Point mutations in a nanobody against an HNH endonuclease

The target is an HNH endonuclease, with this sequence: MARPSGPKTRNSGQWSESKFNSFIRNQLRGATRKWGPISQVKKEANISRGNYKCAGCGEIVPPTIKVGRKRMNNVFVDHIEPIVDPKVGFTSFDDYIDRMFCEKDNLQLLCGPCHDVKSMQERQTAKERRQGEKDGS

The starting nanobody, numbered sequentially along its chain, is: QVQLVESGGGLVQSGDSLRLSCTASGRIFKRLSFGWYRQAPGKRRELVADIYNIGLTNYADSVKGRFTISRDNTKDTVYLQMNSLKPEDTAVYYCNAERVALREQYWGKGTQVTVSS

Folding the sequences together gives this model.
Amino acid sequence: MARPSGPKTRNSGQWSESKFNSFIRNQLRGATRKWGPISQVKKEANISRGNYKCAGCGEIVPPTIKVGRKRMNNVFVDHIEPIVDPKVGFTSFDDYIDRMFCEKDNLQLLCGPCHDVKSMQERQTAKERRQGEKDGS
Amino acid sequence: QVQLVESGGGLVQSGDSLRLSCTASGRIFKRLSFGWYRQAPGKRRELVADIYNIGLTNYADSVKGRFTISRDNTKDTVYLQMNSLKPEDTAVYYCNAERVALREQYWGKGTQVTVSS
Repeated sequence: MARPSGPKTRNSGQWSESKFNSFIRNQLRGATRKWGPISQVKKEANISRGNYKCAGCGEIVPPTIKVGRKRMNNVFVDHIEPIVDPKVGFTSFDDYIDRMFCEKDNLQLLCGPCHDVKSMQERQTAKERRQGEKDGS
Repeated sequence: QVQLVESGGGLVQSGDSLRLSCTASGRIFKRLSFGWYRQAPGKRRELVADIYNIGLTNYADSVKGRFTISRDNTKDTVYLQMNSLKPEDTAVYYCNAERVALREQYWGKGTQVTVSS
């Protein structure tokens, strides 16, 4: 978002390289919905009907919760080492694909609150990296 | 395969502090949750404290406020800081690690902590 785009050399001159990379990454993210290890981890975390064990806090949680008038998902399959390392940022599609389509050893089920905690930690680490890059340059 | 090595045990007096360390081999430290267990002679092994890979911690009631578990991902090490030690804390302390998605557990050989009155 904050990075300036380069010259528009892709998609008949309509897209920068950055825009093209974002397009490809979004398509790959969609494919994870069919990645078998994700389904397996969720199934294995289900200890009984409506009861999932969160790897982040150890609590048994329901798969959905009420938030106001809506029922929201409360279980998320999380990449323990995230798809993009927040200390480094995006490096290559090879690394991105390898991290995204990982095996069960790098996957865990988290409840909503633990997923939020981890996401905030990762965002803070990425923010500090980007600030360090500006200050150190 | 993960190997766990505990250190830092010893003989101390009531009221003293000790810090236990547990170093994990292998490149999967970040994928592990850790726990410290203890076993006194003639007693069952009991959980003292655990720490999840996202950093959340839990403590047995008997040690709350006195013991602190922490992890250092750069040194592949988990610590148990034990303050205000009591004779009742005398036990062999074991490090435990779990690979959450695989449900595999690993145990160290233990380190003796002895607290004299």

All structures and binding outcomes here come from computed models of the complex, not from measurements.

The first candidate is A101V, in the nanobody's CDR3. The original alanine only grazes target residues V41, E44, K104 and L107. Binding-wise, the A101V variant is predicted to be severely impaired. It has no reliably modelled pose, so the valine's contacts are unknown. A residue that lightly brushes its neighbours may have little room to grow, and the branched valine plausibly crowds the site. The starting design remains the baseline.

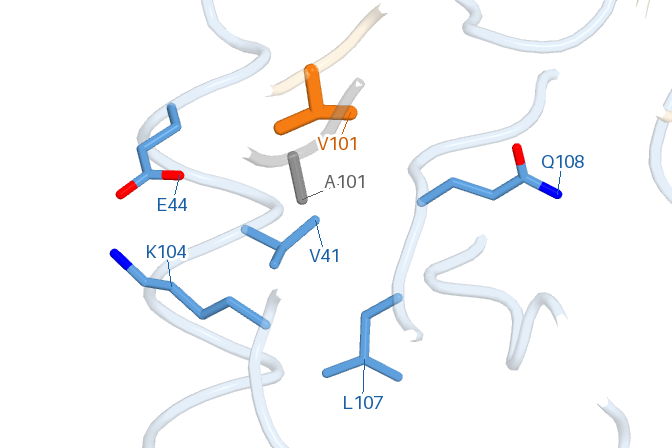
A101V, with the old side chain in gray, the new one in orange, and target residues V41, E44, K104, L107 and Q108 in blue. In every panel, a dashed line is a polar contact in that particular model; the text counts only contacts that most of the models share.

Next door in CDR3, L102G removes a leucine that rests against the target's K104 and D105. All told, the L102G variant is expected to bind the target about as well as the baseline. The glycine makes no lasting contact. In CDR1, K30 takes over the salt bridge to target E81 from R31, which gains a hydrogen bond to the backbone of target D105. Either the leucine contributes little or these shifts make up for its loss. The mutation is not kept.

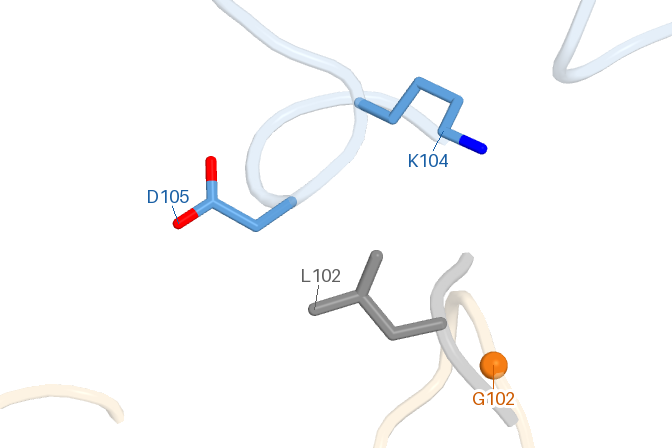
L102G, shown with target residues K104 and D105.

L102H replaces the same leucine, lying on target K104 and D105, with a polar ring. Introducing L102H is predicted to lower binding to the target. The model yields no trustworthy pose, and so no contacts to explain the drop. Since glycine is tolerated, the trouble probably comes from something histidine brings and not from the missing leucine. The baseline keeps L102.

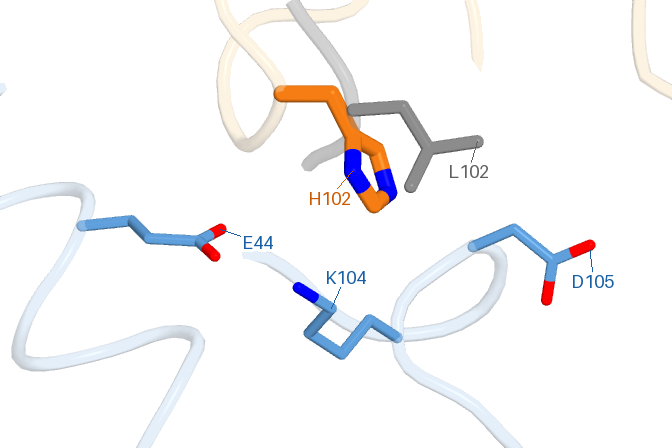
L102H, shown with target residues E44, K104 and D105.

L102Y puts a larger aromatic side chain where the leucine meets target K104 and D105. Binding-wise, the L102Y variant is essentially unchanged in the prediction. The tyrosine lies against the same residues, while the nanobody's V100 loses touch with target A55. Bulk alone therefore seems not to be histidine's problem, but extra bulk brings no benefit either, and the leucine stays.

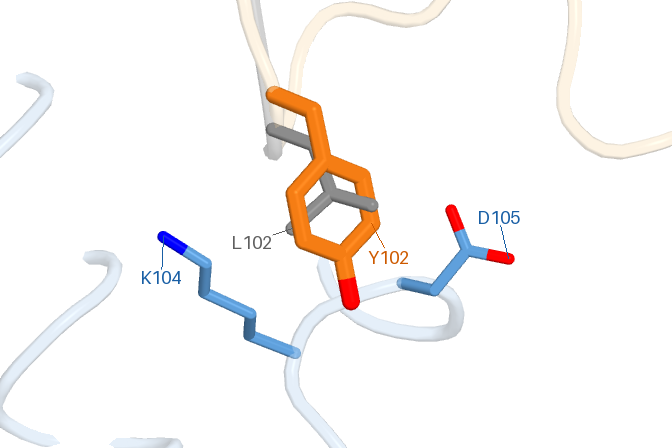
L102Y, shown with target residues K104 and D105.

R31N shortens a CDR1 arginine that sits against the target loop residues I80, D105 and N106 and forms salt bridges with E81 and D105. All told, the R31N variant is predicted to bind the target far more weakly. No dependable pose emerges. Asparagine gives up both length and positive charge, and this candidate alone cannot tell which matters more. The arginine is retained.

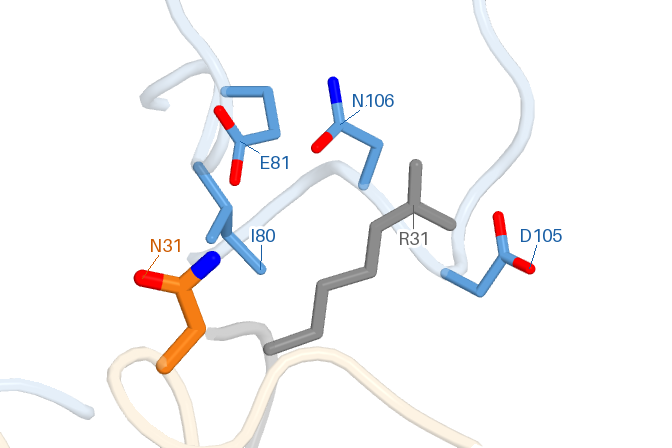
R31N, shown with target residues I80, E81, D105 and N106.

In CDR2, I54V trims a single carbon from an isoleucine that nestles against the target's G56 and its helical residues C114 and K118, while its backbone hydrogen-bonds to Q121. Introducing I54V is expected to lower binding to the target sharply. Again the complex cannot be modelled with confidence. Valine has the same backbone groups, so the likely cause is the loss of a close hydrophobic fit, a reminder that a conservative mutation can be costly. I54 stays in the baseline.

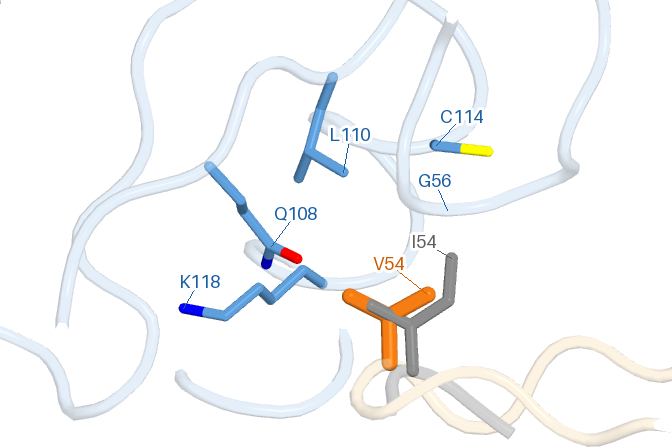
I54V, shown with target residues G56, Q108, L110, C114 and K118.

Y52H changes the CDR2 tyrosine that covers the target stretch A55, G56, C57 and G58. Binding-wise, the Y52H variant is modelled as roughly unchanged. The histidine touches only A55 and G56 but hydrogen-bonds to the A55 backbone. Elsewhere, the nanobody's R31 settles against target E81, and its N53 against target I80. These gains may offset the smaller ring's reduced coverage. The mutation is not carried forward.

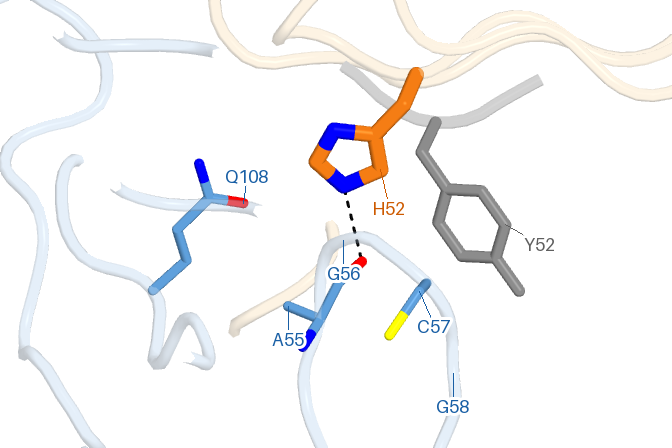
Y52H, shown with target residues A55, G56, C57, G58 and Q108.

N58K alters a CDR2 asparagine that makes only glancing contact with target C57. All told, the N58K variant is predicted to bind the target more strongly. The lysine hydrogen-bonds to the backbone of C57 and forms a salt bridge with the target's E59. Its long, positively charged side chain apparently reaches partners that asparagine leaves unused, at no cost to other contacts. This variant becomes the baseline.

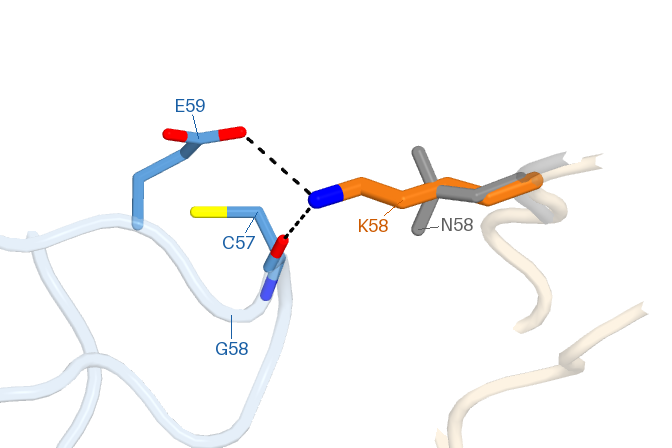
N58K, shown with target residues C57, G58 and E59.

A101S adds a hydroxyl to the CDR3 alanine, which in the new baseline leans on target K104. Introducing A101S is expected to raise binding to the target. The serine forms a hydrogen bond with the backbone of target L107. It is probably small enough to fit where valine does not, while offering a polar group to the target's main chain. The baseline is now N58K/A101S.

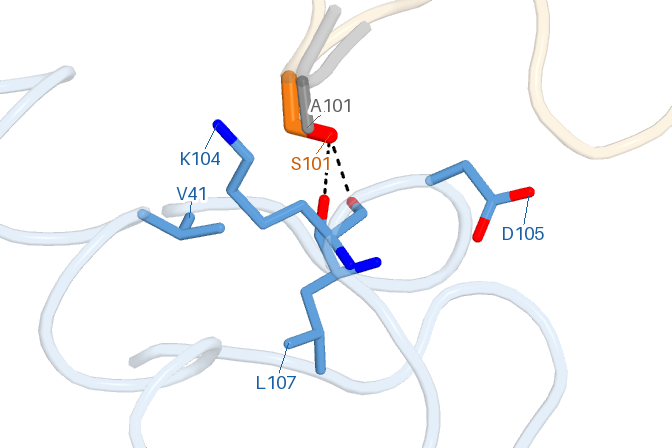
A101S, shown with target residues V41, K104, D105 and L107.

N53T replaces a CDR2 asparagine that hydrogen-bonds to Q108 on a target strand. Binding-wise, the N53T variant is predicted to be improved. Threonine keeps the bond to Q108, and the differences appear elsewhere. The nanobody's V100 now contacts target K53, and its S101 rests on Q108 and switches its hydrogen bond from the backbone of target L107 to that of L109. The salt bridge from nanobody R99 to target D105 disappears, as does a like-charge approach between nanobody K30 and target K87. The gain may come from a subtle reseating of the loops, though no single contact accounts for it. The baseline becomes N53T/N58K/A101S.

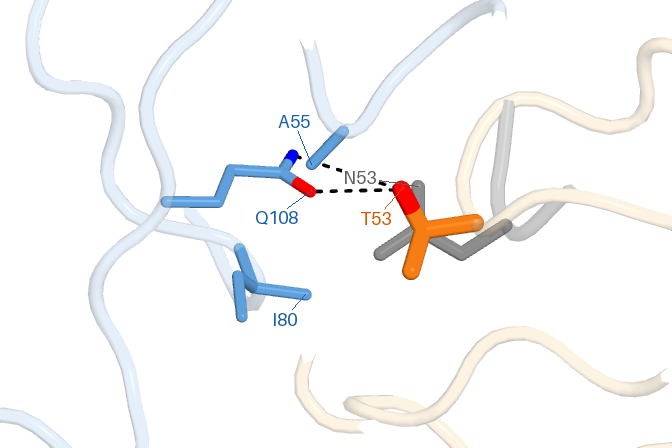
N53T, shown with target residues A55, I80 and Q108.

L102H is now tried on this baseline, where the leucine touches only target K104. All told, the L102H variant is expected to bind the target much more weakly. The histidine still lies against K104 and even hydrogen-bonds to its backbone, while the nanobody's R31 loses its hydrogen bond to target N106. That exchange hardly explains so large a drop, but histidine has now fared poorly here in both backgrounds. The leucine is kept.

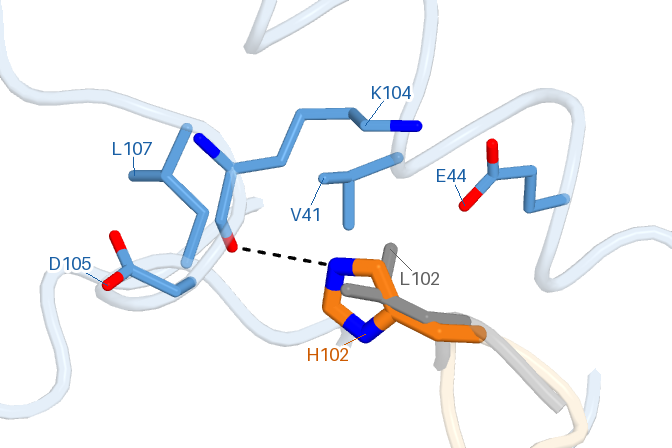
L102H, shown with target residues V41, E44, K104, D105 and L107.

Y52F removes the hydroxyl from the CDR2 tyrosine, which now lies over target G56, C57 and G58. Introducing Y52F is predicted to leave binding to the target intact. Phenylalanine covers the same residues, suggesting that the ring does the work. CDR3 slips back toward its earlier arrangement: R99 regains its salt bridge to target D105, S101 returns from target Q108 and L109 to the L107 backbone, and V100 leaves target K53. These arrangements thus seem similarly acceptable, and the baseline is unaltered.

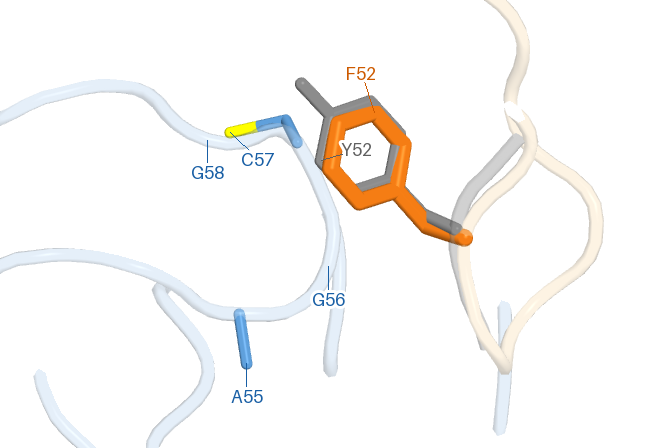
Y52F, shown with target residues A55, G56, C57 and G58.

R31Y swaps the CDR1 arginine for an uncharged aromatic residue. In the baseline, the arginine contacts target I80, hydrogen-bonds to N106 and forms salt bridges with E81 and D105. Binding-wise, the R31Y variant is computed to be about the same. The tyrosine spans all of these residues and hydrogen-bonds to E81. New salt bridges also join nanobody K30 to target E81, and nanobody E98 to target K53. Set beside R31N, this suggests that reach and surface coverage matter more than charge at position 31, at least when other residues supply salt bridges. With no clear gain, R31 stays.

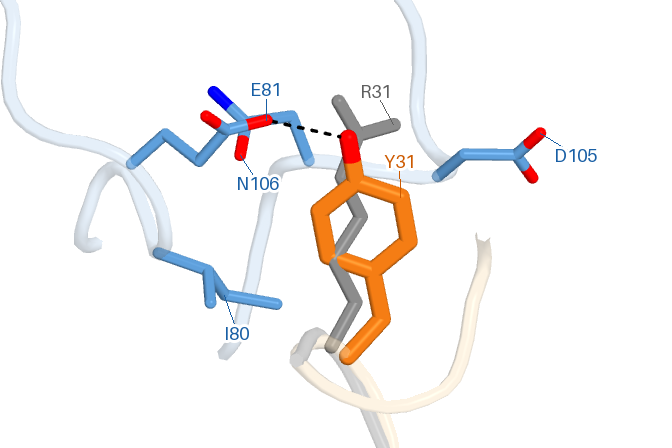
R31Y, shown with target residues I80, E81, D105 and N106.

R103K changes a CDR3 arginine that hydrogen-bonds to the backbone of target E44 and N46 and rests on I47. All told, the R103K variant is predicted to bind the target no differently. Lysine keeps only the bond to E44. The nanobody's V100 also leaves target K53 and A55, and its R31 loses the hydrogen bond to N106. In return, nanobody K30 meets target E81, R99 pairs with D105, and S101 bonds to the L107 backbone. The losses and gains seem to balance, and the mutation is not adopted.

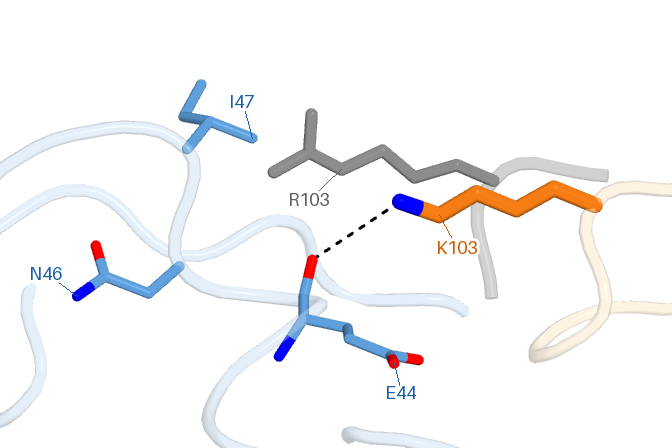
R103K, shown with target residues E44, N46 and I47.

S101R puts a long, charged side chain in place of the CDR3 serine that touches target Q108 and hydrogen-bonds to the L109 backbone. Introducing S101R is expected to lower binding to the target greatly. The arginine contacts target V41 and K104, bonds to the K104 backbone and forms salt bridges with E44 and D105, but it also sits near the positive charge of K104. In CDR1, R31 loses target N106 and its salt bridge to E81, which passes to K30, although R31 gains a bond to the D105 backbone and I54 picks up target L110. As with valine, the side chain is probably too bulky for the site, and new salt bridges do not make up for the disturbance. The serine stays.

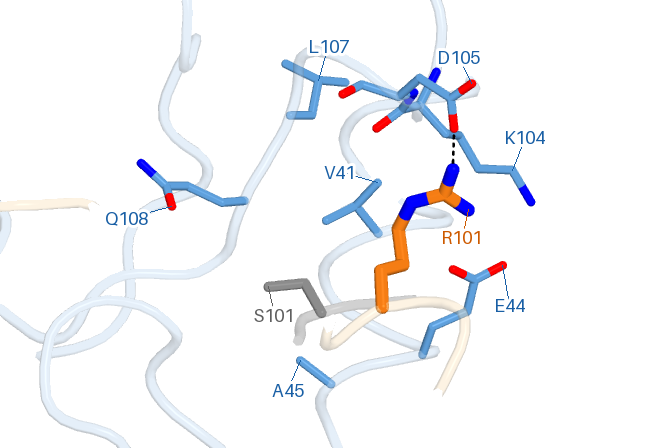
S101R, shown with target residues V41, E44, A45, K104, D105, L107 and Q108.

The best design overall is N53T/N58K/A101S, which has a confidently modelled interface and is predicted to bind far better than the starting nanobody. Its sequence is: QVQLVESGGGLVQSGDSLRLSCTASGRIFKRLSFGWYRQAPGKRRELVADIYTIGLTKYADSVKGRFTISRDNTKDTVYLQMNSLKPEDTAVYYCNAERVSLREQYWGKGTQVTVSS

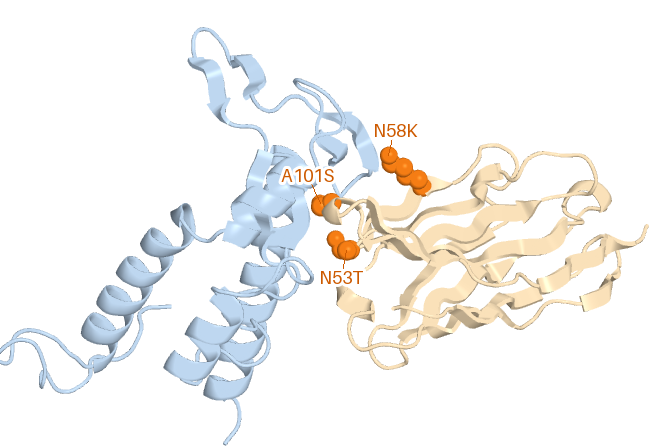
The whole final complex, with the target in pale blue, the nanobody in pale orange, and the side chains that differ from the start as orange spheres.

Against this target, the predictions favor a CDR2 with isoleucine at position 54, fitted against the target's G56, C114 and K118, and an aromatic ring at 52 over the target's G56, where tyrosine, phenylalanine and histidine all serve. They also favor threonine at 53, bonded to target Q108, and lysine at 58, reaching the target's C57 backbone and E59. In CDR1, position 31 does best with a large side chain able to hydrogen-bond, such as arginine or tyrosine, spanning target I80, E81, D105 and N106.

In CDR3, the models prefer a small, polar serine at 101, bonding to the target backbone at L107 or L109. Position 103 accepts arginine or lysine directed at the backbone of target E44, and 102 tolerates leucine, glycine or tyrosine. The changes to avoid, by these predictions, are shortening 31 to asparagine or 54 to valine, placing histidine at 102, and enlarging 101 to valine or arginine.